The surface that the binder covers on its target, bacterial cobalamin adenosyltransferase, is a largely nonpolar patch of helices and loops with a more polar rim of strand and loop residues. The binder is a nanobody of 126 residues. Structures and binding effects alike are computed with a model here; none is measured.

Target sequence: MTKTVQQTTLHWEAALTVARGALLKGQELGIRVAVAVMDRGGNLLAFARDPGAPFHSAKIAEDKATTSAGFGLPTKQWWPVLEGMNSPGLLAGIAAVPRMVVFGGGVPVYVGQDCIAGVGVSGGSEEEDEICARAGLAAAGLTADPG
Starting binder sequence: EVQLVESGGGLVQAGDSLRLSCTASGRTSNIWAMAWFRQAPGKEREFVSVIIIQLGIIDYADSVRGRFSISADSAKNTVYLQMNSLKPEDTAVYYCAVPDVRKVTNLRKPEQYGHWGQGTQVTVSS

The predicted pose of the binder on its target:
Amino acid sequence: MTKTVQQTTLHWEAALTVARGALLKGQELGIRVAVAVMDRGGNLLAFARDPGAPFHSAKIAEDKATTSAGFGLPTKQWWPVLEGMNSPGLLAGIAAVPRMVVFGGGVPVYVGQDCIAGVGVSGGSEEEDEICARAGLAAAGLTADPG
Amino acid sequence: EVQLVESGGGLVQAGDSLRLSCTASGRTSNIWAMAWFRQAPGKEREFVSVIIIQLGIIDYADSVRGRFSISADSAKNTVYLQMNSLKPEDTAVYYCAVPDVRKVTNLRKPEQYGHWGQGTQVTVSS
């Protein structure tokens, strides 16, 4: 009987590099964002926030990171998946699930086929937030795409 | 790599029940949904049911709603398809599948799935 497993997770230096890269991309785009990097266990690895970011962006960024790390999917993918099930009650109820975000700005972090973390950005449009998250990953030499 | 193994198929009479199982092994940490599809001879693979495992969210094709039920045992990486009130038109090879994490927009579409089992034959005689 196997009693233990090994799991790859994201090193804190890489997580900080991701957060910094996402903030710098936000600055380039002219927006002020909060950035959270979470592991798959729901632990915060890095957080960075422009002081001018909206008040609620910090928690929203954490929830985006948590959602993407937990499922291994960009948060923008959830809305079309749930719409395809054609259940209006489900679409309305999913907003009440704690830490679940079904709109863009969260992306997973992959090494090969393994999701090891998630990145969430909040403060601009959904598209801008995702651009920042992906730029943060690129700054650390990481990817949101499975191999 | 993910491996999917179906079991429980067979030959039954109309009105009977069968229970299919699909067990995932290998690289299972990214499995967030599992689905059943079926393919009758000369036809395209059609959606039967899907479960989003950690949320317990379930969808069924209209043709099986009320007769089939999907469930999951996440501790065993296994999903089940309980098929009741079987009809000859349910005759098909039944496949389980997991979504392709790279691009998922509609869980009813077979092209959204990246890993498939070998299939199990279900034959319903009248």

Numbering is sequential along each chain, so binder positions do not follow an antibody numbering scheme. In the starting model, the nonpolar heart of the target's surface is formed by F71, L73, W78, V81, M85, L90 and M100. The binder meets it with W32 from CDR1, with I52, L55 and I57 from CDR2, and with V104 and L107 from CDR3. At the polar rim, R27, S29 and N30 of CDR1 reach the target's R40, Q113 and D114, while V101 and R102 of CDR3 rest on the target's P146. Each step below mutates the parent, meaning the best design so far.

**Step 1: position 30**

The mutation is N to G at position 30, in CDR1. The asparagine hydrogen-bonds to the target's R40 and to the backbone of its Q113.

Following N to G at position 30, the complex with the target is predicted to be less stable, and the parent is retained. The glycine makes no lasting contact with the target. A likely reason is that, without a side chain, it cannot replace the asparagine's polar contacts.

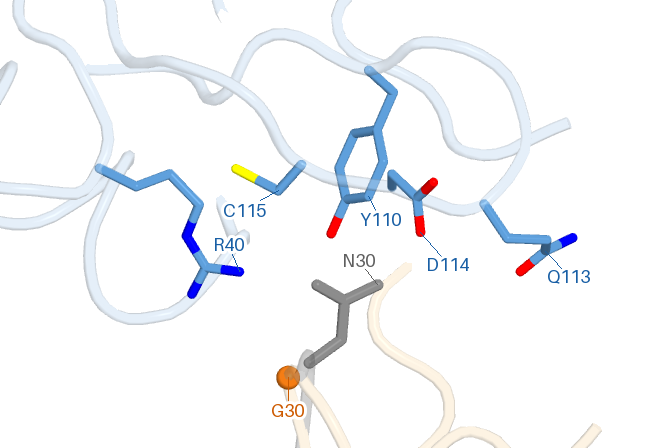
Close-up of N to G at position 30, with the old side chain in gray, the new one in orange and the target's R40, Y110, Q113, D114 and C115 in blue. The close-ups each come from a single predicted structure, whose polar contacts are dashed; the text counts only contacts that most of the models share.

**Step 2: position 101**

The mutation is V to L at position 101, in CDR3, where the valine rests against the target's P146.

Judged against the running best, this variant's predicted hold on the target is neither firmer nor looser, and the parent stays. The leucine keeps P146 and adds the target's Q113, while the binder's R27 gives up its own packing on Q113. One contact may simply offset the other, since both side chains are nonpolar and close in size.

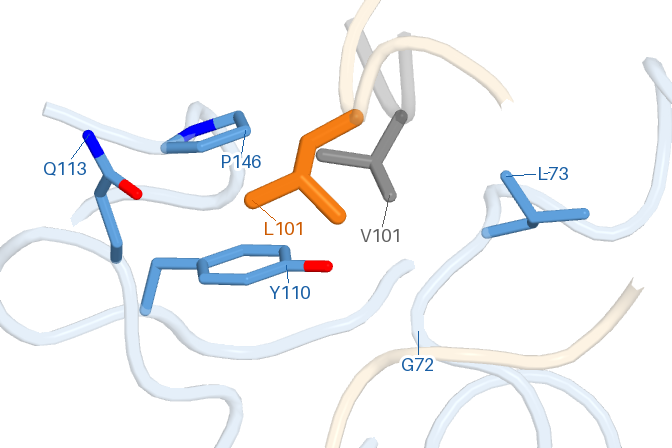
Close-up of V to L at position 101, with the target's G72, L73, Y110, Q113 and P146.

**Step 3: positions 107 and 108**

Two CDR3 mutations come together: L to F at position 107 and R to H at position 108. The leucine packs against the target's V81; the arginine only grazes its G84.

In this double variant, the predicted interaction with the target is weakened, and the parent is kept. The phenylalanine touches both V81 and M85 of the target, and the histidine still grazes G84. However, the backbone hydrogen bond from the binder's V104 to the target's Q77 disappears. That loss may outweigh the extra nonpolar contact, though the two mutations cannot be separated.

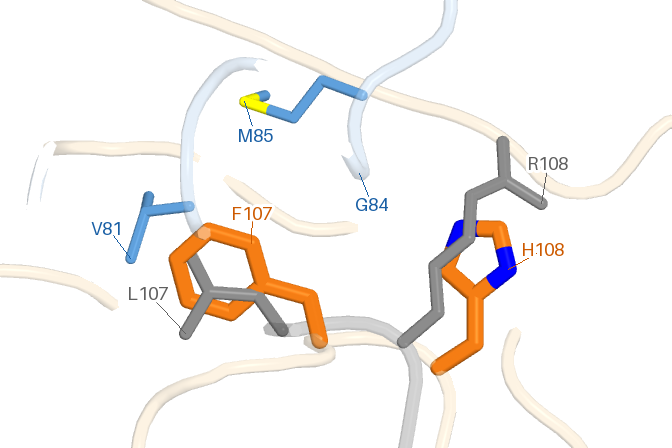
Close-up of L to F at position 107 and R to H at position 108, with the target's V81, G84 and M85.

**Step 4: positions 52, 55 and 105**

Three mutations are combined: I to Y at position 52 and L to F at position 55, both in CDR2, and T to S at position 105, in CDR3. The isoleucine packs on the target's W78 and M85, the leucine on its F71, W78 and M100, and the threonine on its P80.

The interface with the target after these mutations is predicted to be far less stable, so the parent stands. The model does not place the new side chains reliably, so their contacts cannot be read. Tyrosine's added polarity and bulk in a nonpolar area may contribute, but no single mutation can be blamed.

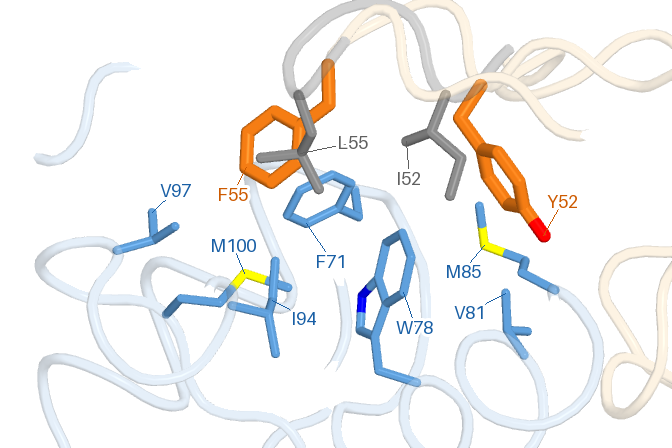
Close-up of I to Y at position 52 and L to F at position 55, with the target's F71, W78, V81, M85, I94, V97 and M100.

**Step 5: position 103**

The mutation is K to R at position 103, in CDR3. The lysine sits at the edge of the interface, just brushing the target's Q77.

Binding of this binder to the target, given K to R at position 103, is expected to stay level, and the parent is unchanged. The arginine brushes Q77 in the same light way. The exchange preserves the positive charge at a place with little contact, which plausibly explains the small effect.

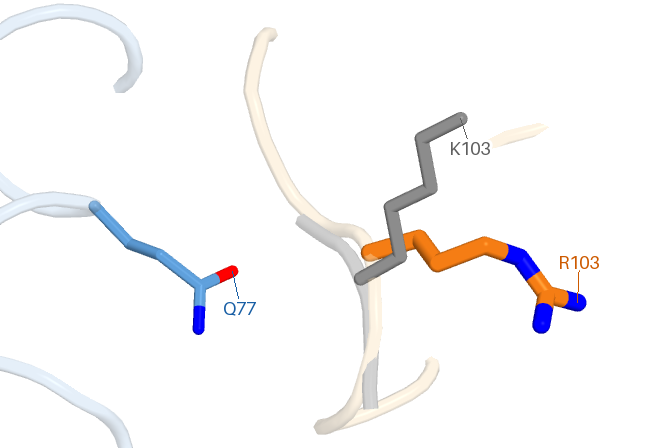
Close-up of K to R at position 103, with the target's Q77.

**Step 6: position 107**

The mutation is L to G at position 107, in CDR3. In the parent, the leucine lies against the target's V81.

The predicted effect of L to G at position 107 on binding is negative, and the parent remains. The glycine has no lasting contact. The binder's W32 now reaches V81, but the V104 backbone hydrogen bond to the target's Q77 is lost. The likely cost is the leucine's nonpolar side chain, perhaps together with that hydrogen bond.

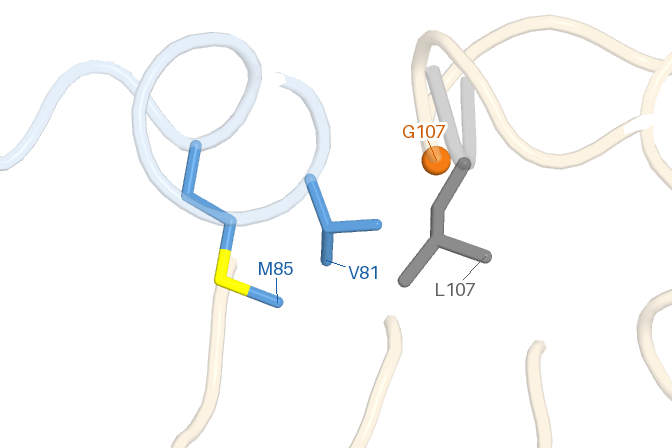
Close-up of L to G at position 107, with the target's V81 and M85.

**Step 7: positions 27 and 32**

Two CDR1 mutations are made together: R to Q at position 27 and W to F at position 32. The arginine packs on the target's Q113 and forms a salt bridge with its D114. The tryptophan packs on the target's L73 and W78.

Following these two mutations, the complex with the target is predicted to be more stable, and the pair is carried forward into a new parent. The glutamine still packs on Q113 but has no salt bridge. The phenylalanine keeps L73 and W78 and adds F71. Nearby, N30 exchanges its hydrogen bond to the backbone of Q113 for packing on the target's Y110, and V101 gains a backbone hydrogen bond to Q77. The smaller aromatic ring may suit this nonpolar site better, but neither mutation is tested alone.

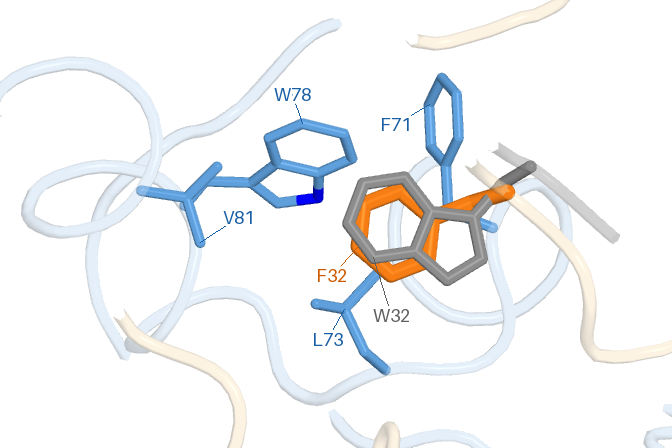
Close-up of W to F at position 32, with the target's F71, L73, W78 and V81.

**Step 8: positions 32 and 52**

The mutations are F to Y at position 32, in CDR1, and I to T at position 52, in CDR2. The phenylalanine packs on the target's F71, L73 and W78; the isoleucine packs on its W78 and M85.

Judged against the running best, this variant's predicted hold on the target is much looser, and the parent is kept. Neither new side chain is placed with confidence. Both mutations put a hydroxyl group into a nonpolar area, which probably suits it poorly, but their shares of the loss remain unknown.

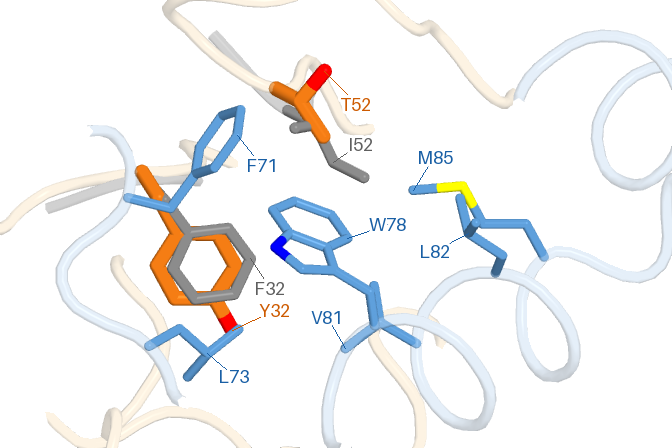
Close-up of F to Y at position 32 and I to T at position 52, with the target's F71, L73, W78, V81, L82 and M85.

**Step 9: positions 55 and 108**

The pair is L to F at position 55, in CDR2, and R to K at position 108, in CDR3. The leucine packs on the target's F71 and W78, while the arginine just grazes its G84.

In this variant, the predicted interaction with the target is preserved, neither better nor worse, so the parent continues. The phenylalanine packs on the target's F71, I94, V97 and M100, and the lysine hydrogen-bonds to the backbone of G84. The binder's Q54 also comes to rest on F71. These added contacts bring no predicted gain, and the model does not show why.

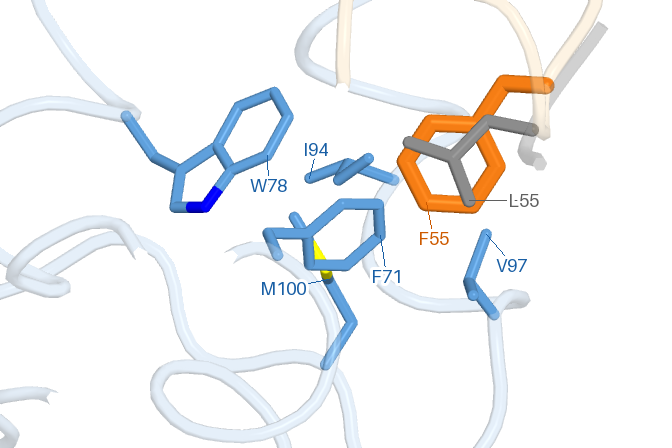
Close-up of L to F at position 55, with the target's F71, W78, I94, V97 and M100.

**Step 10: position 30**

The mutation is again N to G at position 30, now in the parent that carries Q27 and F32. Here the asparagine's listed contact is packing on the target's Y110.

The interface with the target after N to G at position 30 is predicted to be more stable, and the glycine enters the new parent. It lies lightly against the target's F71, G72, Y110, Q113 and C115. The binder's V2 now packs on Q113, and Q27 packs on D114 and hydrogen-bonds to the backbone of V111. The opposite result in step 1 may reflect the asparagine's hydrogen bonds, present in that parent but absent from this one.

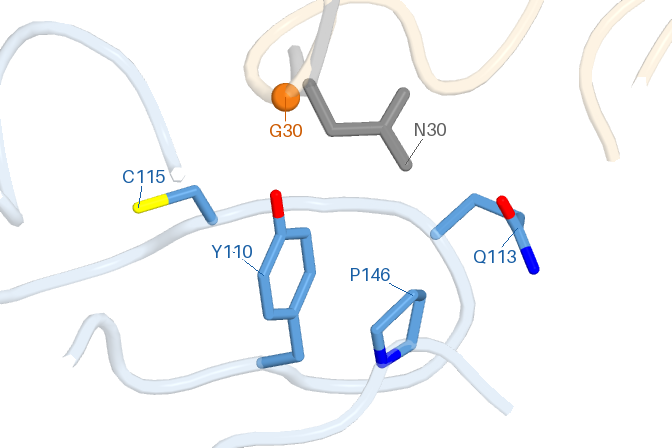
Close-up of N to G at position 30 in the later parent, with the target's Y110, Q113, C115 and P146.

**Step 11: position 32**

The mutation is F to R at position 32, in CDR1. The phenylalanine packs on the target's F71, L73 and W78.

Binding of this binder to the target, given F to R at position 32, is predicted to drop sharply, and the parent is retained. The arginine's position is too uncertain for its contacts to be described. A charged side chain in place of a ring among nonpolar neighbors is the likely problem.

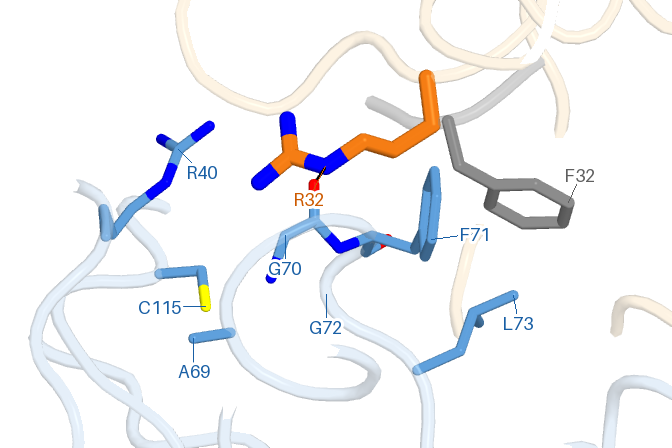
Close-up of F to R at position 32, with the target's R40, A69, G70, F71, G72, L73 and C115.

**Step 12: position 55**

The mutation is L to G at position 55, in CDR2, removing a leucine that packs on the target's F71 and W78.

The predicted effect of L to G at position 55 on binding is negative, and the parent stays. The glycine holds no stable contact. G30 gains backbone hydrogen bonds to the target's Y110 and Q113, but S29 loses its hydrogen bond to the backbone of C115, and H115 loses its own to Q113. The missing nonpolar side chain is the simplest explanation.

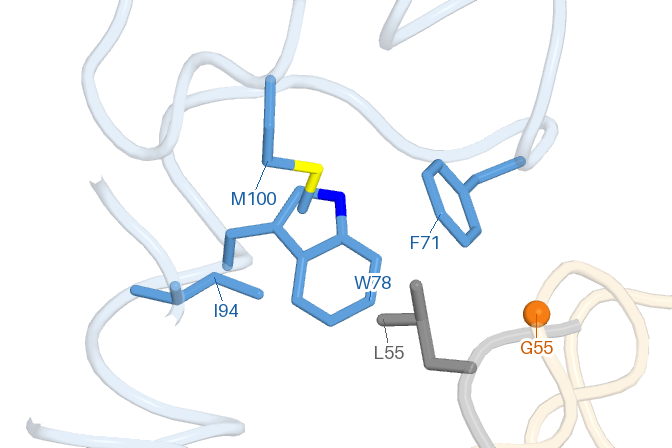
Close-up of L to G at position 55, with the target's F71, W78, I94 and M100.

**Step 13: positions 104, 105 and 115**

Three CDR3 mutations come together: V to Q at position 104, T to R at position 105 and H to R at position 115. The valine makes a backbone hydrogen bond to the target's Q77, the threonine packs on its P80, and the histidine hydrogen-bonds to its Q113.

Following these mutations, the complex with the target is predicted to be much less stable, and the parent remains. None of the new side chains has a dependable position. Adding polarity and two positive charges may disturb this part of the interface, but the individual effects cannot be told apart.

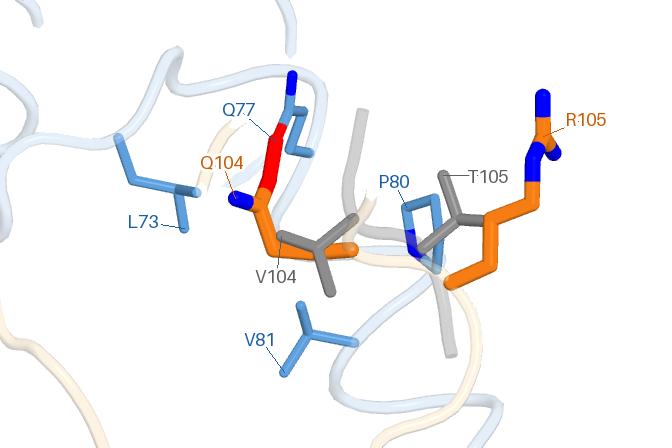
Close-up of V to Q at position 104 and T to R at position 105, with the target's L73, Q77, P80 and V81.

**Step 14: positions 57 and 102**

The mutations are I to W at position 57, in CDR2, and R to W at position 102, in CDR3. The isoleucine packs on the target's M85 and L90, the arginine on its D145 and P146.

Judged against the running best, this variant's predicted hold on the target is far looser, and the parent is kept. W57 retains M85 and L90. W102 moves to the target's P74, K76, V107, E130, R134 and A144, with a hydrogen bond to the backbone of A144. T28 and S29 gain backbone hydrogen bonds to D114, and V104 packs on V81. Meanwhile, I52 loses M85, L107 loses V81, and V101 loses its backbone hydrogen bond to Q77. Accommodating such bulk may cost these established contacts, though which tryptophan matters more is unclear.

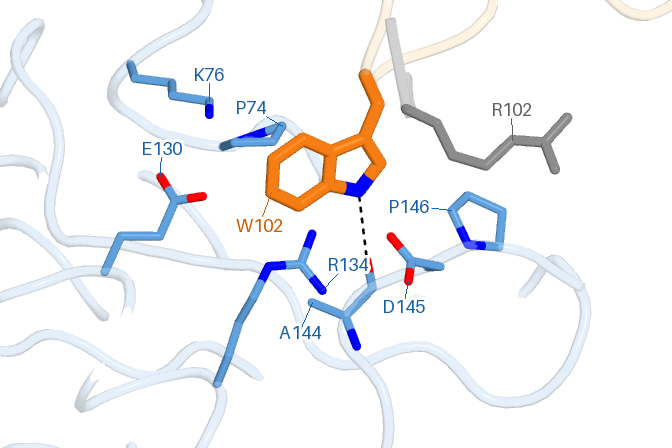
Close-up of R to W at position 102, with the target's P74, K76, E130, R134, A144, D145 and P146.

**Step 15: position 107**

The mutation is L to V at position 107, in CDR3, where the leucine packs on the target's V81.

In this variant, the predicted interaction with the target is preserved, and the parent is unchanged. The valine packs on the target's M85 instead, while the binder's V104 takes up packing on V81. Keeping a nonpolar side chain here probably limits the cost of the smaller size.

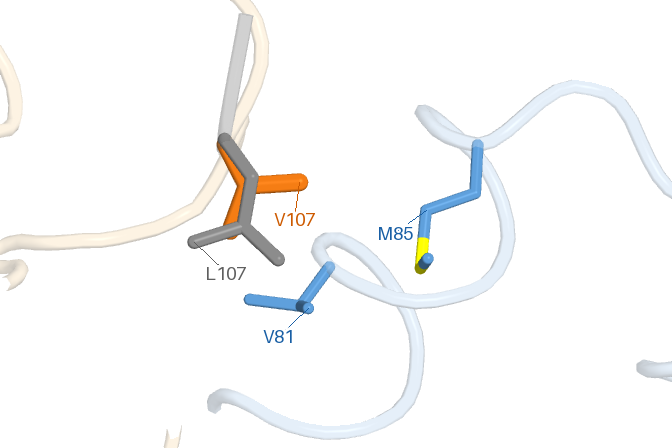
Close-up of L to V at position 107, with the target's V81 and M85.

**Step 16: positions 56, 103 and 115**

The mutations are G to D at position 56, in CDR2, with K to I at position 103 and H to L at position 115, both in CDR3. The glycine has no lasting contact, the lysine brushes the target's Q77, and the histidine hydrogen-bonds to its Q113.

The interface with the target after these mutations is predicted to be more stable, and all three are carried forward. D56 and L115 make no lasting contact, and I103 still only brushes Q77. Q27 even loses its packing on Q113 and its hydrogen bonds to the backbones of V111 and Q113. The contacts therefore do not explain the gain, which belongs to the trio as a whole.

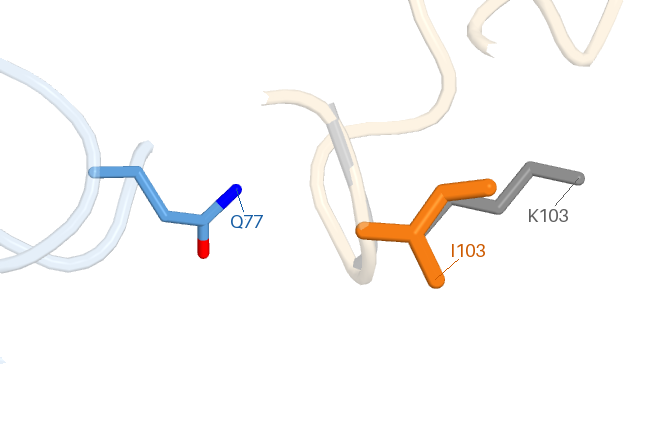
Close-up of K to I at position 103, with the target's Q77.

**Step 17: positions 102 and 105**

Two CDR3 mutations are paired: R to L at position 102 and T to Y at position 105. The arginine packs on the target's P146. The threonine packs on its P80 and shares a backbone-to-backbone hydrogen bond with its V81.

Binding of this binder to the target, given both mutations, is predicted to fall steeply, and the parent stays. Yet L102 packs on D145 and P146, and Y105 keeps both of the threonine's contacts. Q27 gains packing on Q113, while V101 loses Y110. These modest changes do not account for so large a drop.

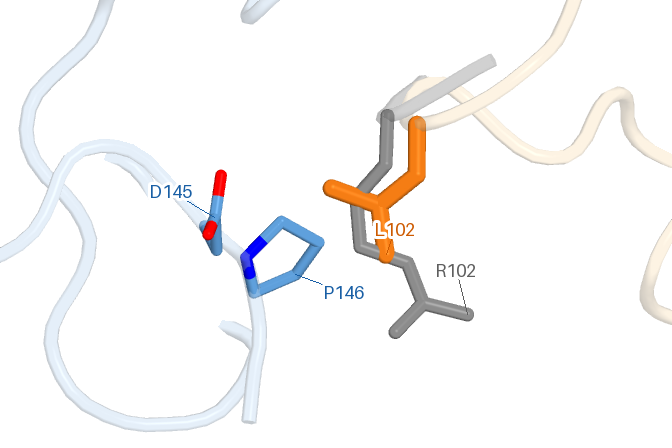
Close-up of R to L at position 102, with the target's D145 and P146.

**The final design and what the target favors**

The best design overall is the parent left by step 16. It differs from the start by Q27, G30, F32, D56, I103 and L115, and its binding is predicted to be far better.

Final binder sequence: EVQLVESGGGLVQAGDSLRLSCTASGQTSGIFAMAWFRQAPGKEREFVSVIIIQLDIIDYADSVRGRFSISADSAKNTVYLQMNSLKPEDTAVYYCAVPDVRIVTNLRKPEQYGLWGQGTQVTVSS

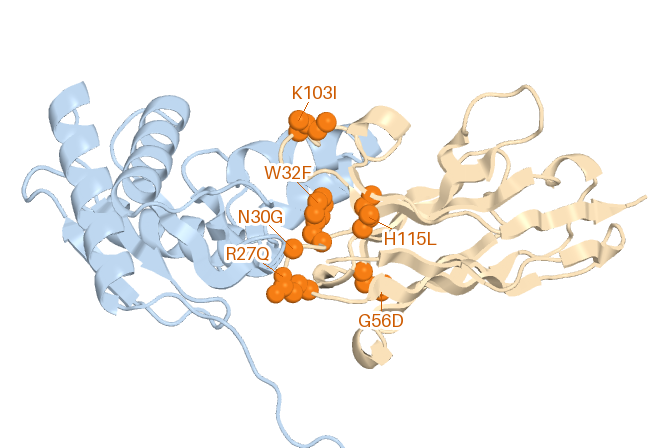
The whole final complex, with the target in pale blue, the binder in pale orange and the side chains that differ from the start shown as orange spheres.

The predictions favor a nonpolar core. Position 32 does best with phenylalanine, facing the target's F71, L73 and W78; arginine alone is very costly there, and tyrosine fails in company with a change at position 52. Position 55 needs a sizeable nonpolar side chain: glycine weakens binding, while phenylalanine holds level in one pairing but appears in a failing trio. Position 107 accepts leucine or valine, but not glycine. Isoleucine at positions 52 and 57 remains the safer choice, although its replacements are never tested alone.

In CDR3, V104, T105 and R102 are best left in place, with the same caution, because every change to them arrives in a losing group. Position 101 accepts valine or leucine. Position 103 tolerates lysine or arginine, and isoleucine belongs to a favorable trio with D56 and L115.

At the polar rim, context decides. Glycine at position 30 hurts while the asparagine holds its hydrogen bonds, and helps once the parent has changed. Glutamine at position 27 is favored only as part of a pair with F32. What the predictions most clearly advise against is charge at position 32 and the loss of the side chain at position 55 or 107.